# Substitutions in a minibinder against a Mytilus C1q domain-containing protein

The target is a C1q domain-containing protein from Mytilus.

Target sequence: MRAATLQTFLHLQQQIDNSTEQVVMTAHPSSSSTKTGIIKFDNVAFSVGIANLSAFKSSGKFVCEKEGLYLFSVSIVSATNHAYFSMYQNNNVLSYTYIGYNSNNPSTLRYTGTAVHALQLRLNDSVWVYYDVPFHVESGFWSTFTIAKIK

Starting binder: NHSSDEDEEVDKQIAKTFKSFLKTALKEAKSNLASGQLSKKEEKSYKKLVKEIKQALKSDDLKELMKFIKKNAKSFGKVNPHYQKFLDHVMKMN

Predicted starting complex, target first:
């Protein structure tokens, strides 16, 4: 029946429209680093809905292309005593995350620091992770930056 | 069974949904091209698809739009797996 066919395609088109609002990314650092600056999670293992991934890889900043409510997760492994990182939205600090300390033998022990934020993003808002002092960021699957648009 | 202005209006509305699908797929294919994650072979395929979608959007005819979508259903499925139910239903149309 033609009317039923129309209703089917209207419903399916709405499902497609909802799926094109998806923004997700899982990324890791491609190499270990011990310097200050923006942490670059330039090895993108999975991504949906981000047009300008190359800018993210080069700058380390996620720039919002689809406004809404996002969940961000950062997990970093480090062997550096007193390592910590900060998260920013635009130029505003969101949090500091301490990773670890061992006074006895710090170069052989690794600790994990994790930060999770729900953020309302507007178009062109940036989110980025920064290390204020030099520390060892363990590369590969040990350290992970995750983005998911909730709404 | 048929006929008349009511069937023609419903067919026009179905064609509008097909054009809405094509506009969405065009936008997403361009986004995938910009991602930098495509192989050289995939890039050529996406560029060809983008060009063909732009041409197909010049039509308002349901049969022409349906034929185009059926012909390229495999390519559309690669653009976004969430298209698959839509594509399956188009493939069932006569």
């Amino acid at each position: 029946m033609r009317a039923a066919t129309l209703q089917t395609f209207l419903h399916l088109q709405q499902q497609i429209d909802n799926s094109t609002e998806q923004v997700v990314m899982t990324a890791h650092p491609s190499s270990s680093s011990t310097k200050t600056g923006i942490i670059k999670f330039d090895n993108v293992a999975f991504s949906v809905g981000i047009a300008n991934l190359s800018a993210f890889k080069s700058s380390g900043k996620f720039v919002c292309e689809k406004e809404g409510l996002y969940l961000f997760s950062v997990s970093i492994v480090s062997a550096t005593n007193h390592a910590y990182f900060s998260m920013y939205q635009n130029n505003n600090v969101l949090s500091y995350t301490y990773i670890g300390y061992n006074s006895n033998n710090p170069s052989t022990l690794r600790y994990t620091g994790t930060a999770v934020h729900a953020l309302q993003l507007r178009l062109n808002d940036s989110v980025w992770v920064y290390y204020d002092v030099p520390f060892h960021v363990e590369s590969g699957f040990w350290s992970t930056f995750t983005i998911a648009k909730i709404k | 069974n048929h006929s008349s202005d009511e069937d023609e209006e419903v067919d026009k509305q179905i064609a509008k949904t097909f054009k809405s699908f094509l506009k969405t797929a065009l936008k997403e294919a361009k986004s995938n091209l910009a991602s930098g994650q495509l192989s050289k072979k995939e890039e050529k395929s996406y560029k060809k698809l983008v060009k063909e979608i732009k041409q197909a959007l010049k039509s308002d005819d349901l049969k022409e739009l349906m034929k185009f979508i059926k012909k390229n259903a495999k390519s559309f499925g690669k653009v976004n797996p969430h298209y698959q139910k839509f594509l399956d239903h188009v493939m069932k149309m006569n």

All structures and binding outcomes here are computer predictions, not measurements.

## Aspartate 7 to glutamine, serine 31 to phenylalanine, phenylalanine 86 to valine

The starting binder is the first template. In its first helix, Asp7 forms a salt bridge with the target's Arg2, and Ser31 grazes Ile50 and Ala51. Phe86, in its fourth helix, rests on the target's Phe9, Leu12 and Ile16.

Predicted affinity decreases sharply, and no reliable complex emerges. Losing a charge pair and a large hydrophobic contact could both hurt, but the substitutions cannot be separated.

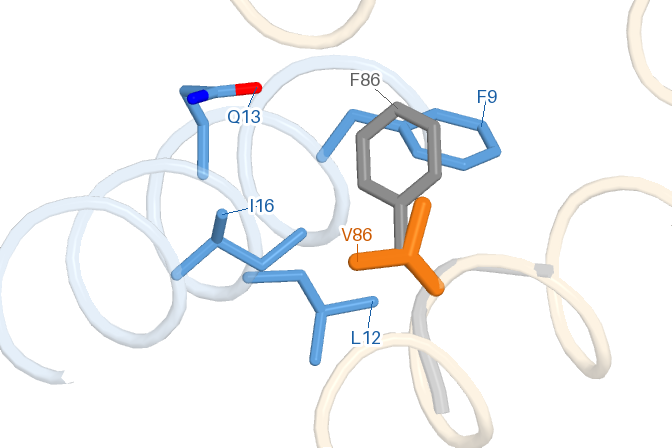
Phenylalanine 86 to valine near the target's Phe9, Leu12 and Ile16, with the old side chain gray, the new one orange and target residues blue. Each close-up shows one of several predicted models, with close polar atoms joined by dashes; the discussion ignores those that don't recur across predictions.

## Serine 31 to isoleucine, histidine 89 to methionine, valine 90 to lysine

Ser31 is only marginally engaged. In the binder's fourth helix, His89 touches the target's Thr8, Phe9 and Leu12, while Val90 touches Phe9.

The predicted effect is strongly negative, with the binding mode left uncertain. Lysine's charge beside an aromatic ring that valine previously covered is one possible cause.

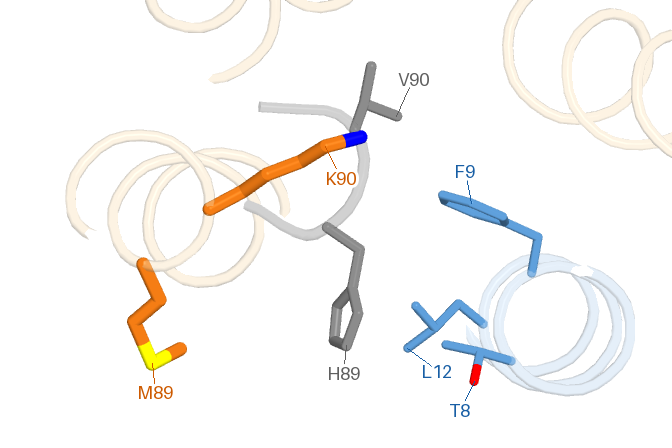
Histidine 89 to methionine and valine 90 to lysine beside the target's Thr8, Phe9 and Leu12.

## Aspartate 7 to tyrosine, phenylalanine 18 to lysine, phenylalanine 21 to tyrosine

Along the binder's first helix, Asp7 pairs with the target's Arg2 and Phe18 meets Phe9. Phe21 lies against the target's Ile16 and makes a backbone hydrogen bond with its Gln13.

This variant shows a large decrease in predicted affinity and cannot be placed reliably. It removes a salt bridge and brings polar groups to greasy contacts, either of which might be responsible.

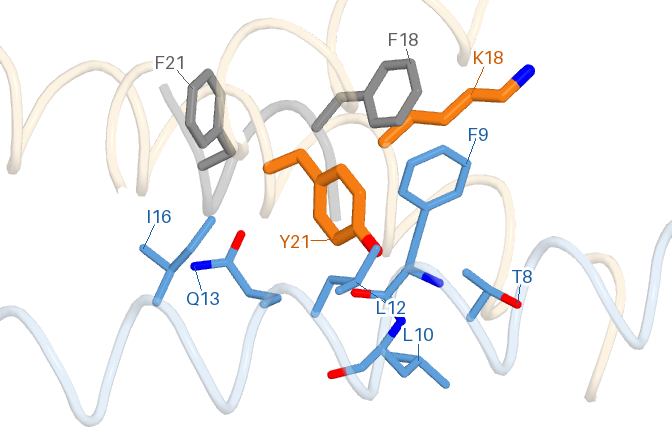
Phenylalanine 21 to tyrosine and phenylalanine 18 to lysine near the target's Phe9, Gln13 and Ile16.

## Lysine 85 to arginine

Lys85, in the binder's fourth helix, just brushes the target's Leu12.

Predicted affinity is essentially unchanged, so lysine stays. Arginine leans on Leu12 and hydrogen-bonds to the target's Gln15, but such a peripheral bond may gain little over bonding to water.

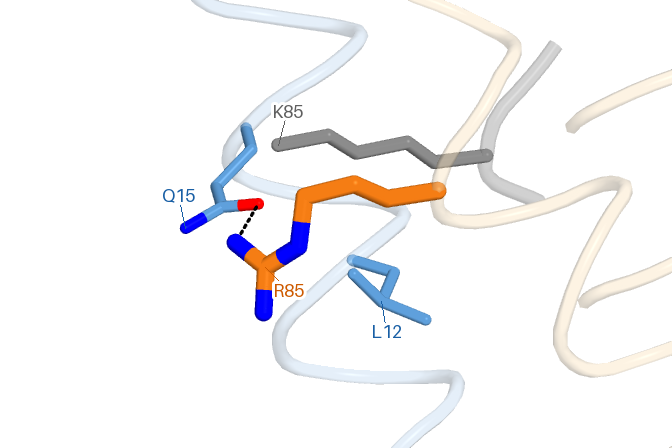
Lysine 85 to arginine beside the target's Leu12 and Gln15.

## Phenylalanine 86 to asparagine

The binder's Phe86 spans three hydrophobic target residues: Phe9, Leu12 and Ile16.

On its own, this substitution has a severely negative predicted effect and yields no dependable complex. A small amide probably cannot cover the patch as the ring does.

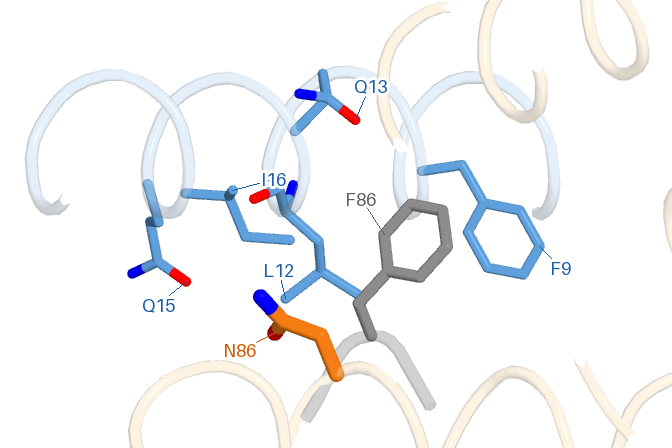
Phenylalanine 86 to asparagine facing the target's Phe9, Leu12 and Ile16.

## Serine 31 to leucine, phenylalanine 86 to methionine, valine 90 to tyrosine

The binder's Phe86 and Val90 share the target's Phe9, while Ser31 skims the loop at Ile50 and Ala51.

Predicted affinity decreases steeply, leaving no trustworthy arrangement. Methionine keeps the hydrophobicity but lacks a flat ring, and leucine or tyrosine may crowd their sites, so the cause remains open.

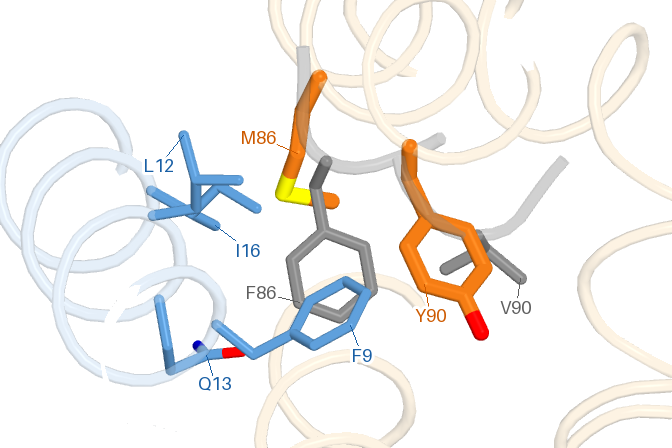
Phenylalanine 86 to methionine and valine 90 to tyrosine near the target's Phe9, Leu12 and Ile16.

## Glutamine 13 to methionine, phenylalanine 18 to tryptophan

The binder's Gln13 contacts the target's Leu6, and its Phe18 contacts Phe9.

Together these substitutions have a large negative predicted effect, and the complex is poorly defined. Tryptophan may be too bulky beside Phe9, though methionine could also contribute.

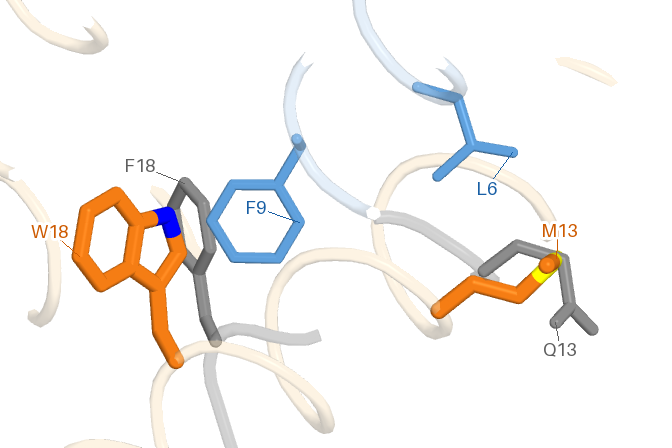
Phenylalanine 18 to tryptophan and glutamine 13 to methionine with the target's Leu6 and Phe9.

## Glutamine 13 to arginine

Only the binder's Gln13, which rests on the target's Leu6, changes here.

The predicted effect is neutral, and the template stands. Arginine keeps the contact, suggesting that the side chain's hydrocarbon stem matters more than its tip.

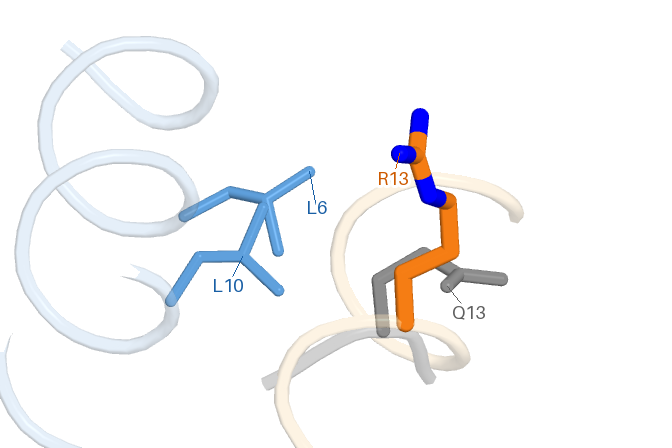
Glutamine 13 to arginine near the target's Leu6 and Leu10.

## Phenylalanine 86 to histidine

This variant alters the binder ring that covers the target's Phe9, Leu12 and Ile16.

Predicted affinity holds about level, and phenylalanine is retained. Histidine keeps Phe9 and Ile16 but loses Leu12, while the binder's Thr24 gains a hydrogen bond to the target's Gln13. Set against asparagine, this suggests that an aromatic ring matters here, even a polar one.

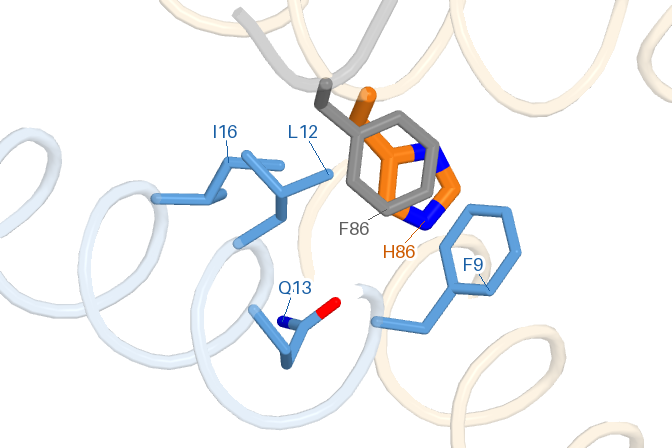
Phenylalanine 86 to histidine facing the target's Phe9, Leu12 and Ile16.

## Phenylalanine 21 to leucine, phenylalanine 86 to glycine

Phe21 and Phe86 reach the target's Ile16 from different binder helices.

A large decrease in predicted affinity follows, with no credible placement. Glycine removes the ring and may destabilize the helix, but leucine's share is unknown.

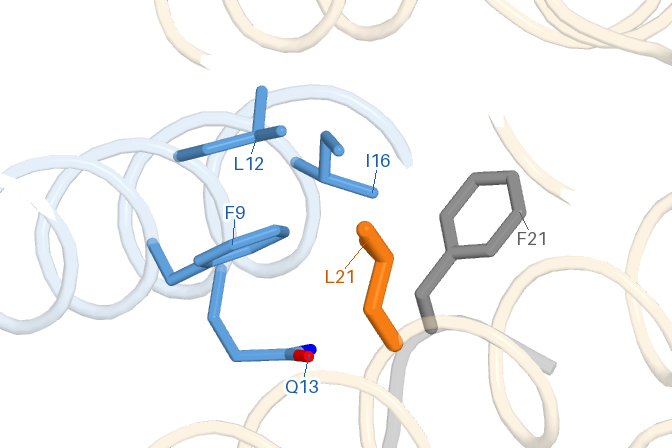
Phenylalanine 21 to leucine near the target's Gln13 and Ile16.

## Lysine 27 to histidine

Lys27, in the binder's first helix, makes no consistent contact with the target.

The predicted effect is strongly positive, and this variant becomes the template. His27 sits against the target's Ala51 and Glu65, hydrogen-bonding to the latter. The binder's Lys30, Ser31 and Ala34 gain contacts with Ala51, Gly49 and Leu53 respectively, although its Glu28 loses Thr20. The compact ring seems to anchor a second patch beyond the target's long helix.

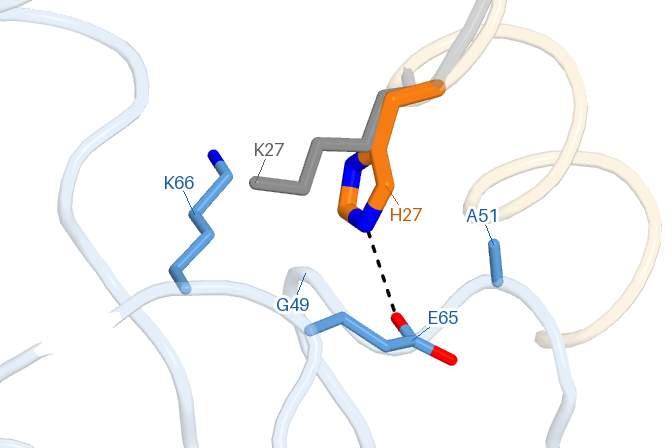
Lysine 27 to histidine with the target's Gly49, Ala51, Glu65 and Lys66.

## Valine 10 to tryptophan, serine 31 to phenylalanine

In the new template, Val10 touches the target's Arg2 and Leu6, and Ser31 touches Gly49 and Ile50.

Predicted affinity decreases greatly. Trp10 adds the target's Ala3, but Phe31 finds no stable partner, His27 loses Ala51 and its bond to Glu65, and Lys30 also leaves Ala51. The losses cluster around position 31, suggesting that phenylalanine disrupts the second patch, though tryptophan is not cleared.

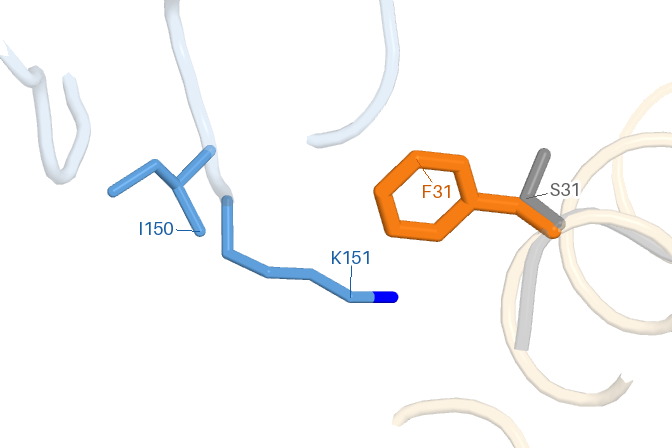
Serine 31 to phenylalanine with the target's Ile150 and Lys151.

## Lysine 30 to leucine, histidine 82 to valine

The binder's Lys30 lies on the target's Ala51, and His82, in its fourth helix, lies on Ser19.

Predicted affinity increases, and both substitutions enter the template. Each keeps its partner, and the binder's Glu28 regains the target's Thr20. Nonpolar side chains may be easier to bury against these small residues, but neither can be credited alone.

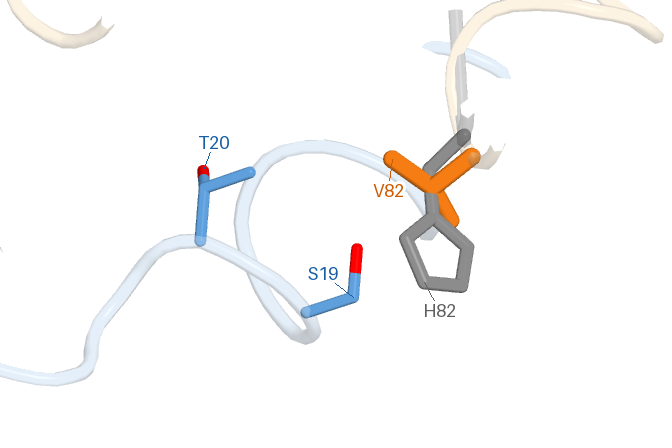
Histidine 82 to valine beside the target's Ser19 and Thr20.

## Glutamate 8 to glutamine, histidine 89 to leucine

The binder's Glu8 has no lasting target contact, whereas His89 meets Thr8, Phe9 and Leu12.

With little change in predicted affinity, neither is adopted. Gln8 stays unengaged, Leu89 keeps Thr8 and Phe9 but drops Leu12, and the binder's Ile14 trades the target's Thr5 for Phe9. Position 89 apparently does not require a ring.

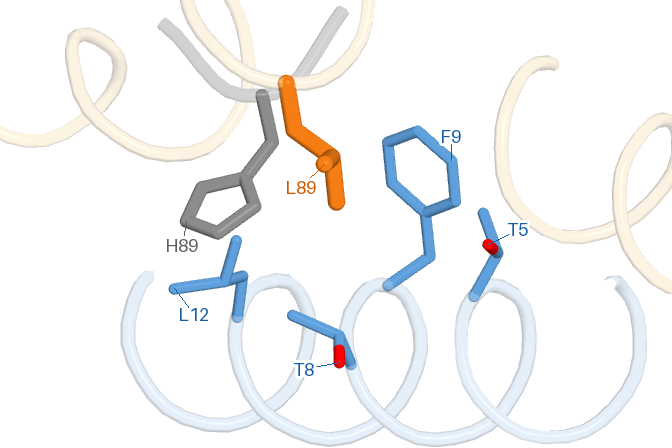
Histidine 89 to leucine near the target's Thr8, Phe9 and Leu12.

## Serine 3 to leucine, threonine 17 to valine, tyrosine 83 to phenylalanine

Ser3, in the binder's N-terminal loop, has no regular partner. In this template, Thr17 touches the target's Leu10 and Tyr83 touches Ile16.

The predicted effect is positive, and all three are kept. Leu3 only grazes the target's Arg2, Val17 reaches Phe9, Leu10 and Gln13, and Phe83 stays on Ile16. The binder's Thr24 gains Ile16 and Thr20, and its Glu28 forms a salt bridge with Lys66. Removing hydroxyls beside hydrophobic residues plausibly helps, although no substitution is isolated.

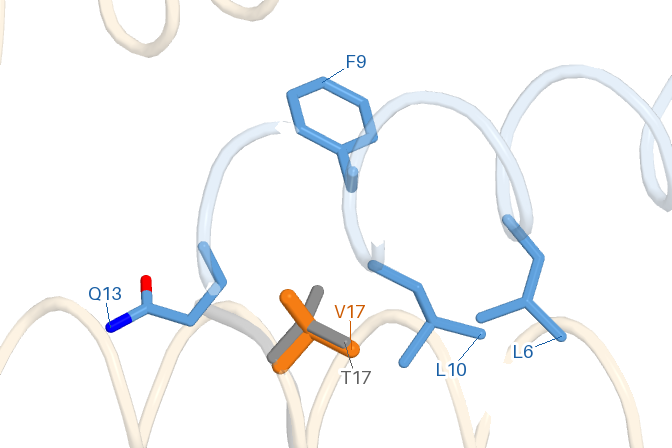
Threonine 17 to valine with the target's Phe9, Leu10 and Gln13.

## What the target wants from a binder

The best design carries Leu3, Val17, His27, Leu30, Val82 and Phe83. Its modelled interface is confident, and its predicted affinity is far above that of the starting binder.

Final binder: NHLSDEDEEVDKQIAKVFKSFLKTALHEALSNLASGQLSKKEEKSYKKLVKEIKQALKSDDLKELMKFIKKNAKSFGKVNPVFQKFLDHVMKMN

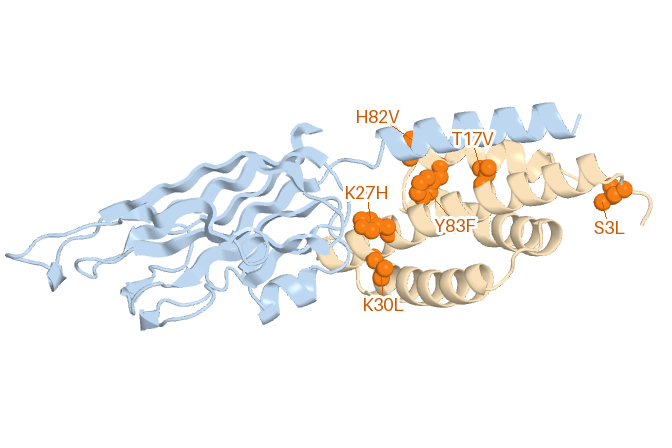
The final complex, with the target pale blue, the binder pale orange and side chains that differ from the start as orange spheres.

The predictions favor covering the hydrophobic stripe of the target's N-terminal helix: Leu6, Phe9, Leu10, Leu12 and Ile16. The binder does this with aromatic residues at 18, 21, 83 and 86 and aliphatic ones at 10, 14, 17 and 90. The evidence is clearest at 86, where phenylalanine or histidine serves and asparagine does not. Binder positions 13, 85 and 89 appear more tolerant.

At the ends of this stripe, the favored design pairs Asp7 and Asp11 with the target's Arg2, and Glu28 with Lys66. Histidine at binder position 27, bonded to the target's Glu65, gives the one large predicted gain traceable to a single substitution, while Leu30, Ser31 and Ala34 fit against the target from Gly49 to Leu53.

The predictions argue against losing the ring at binder position 86. Less firmly, because these substitutions only appear in combination, they disfavor bulk at 31, lysine beside the target's Phe9, and removing Asp7.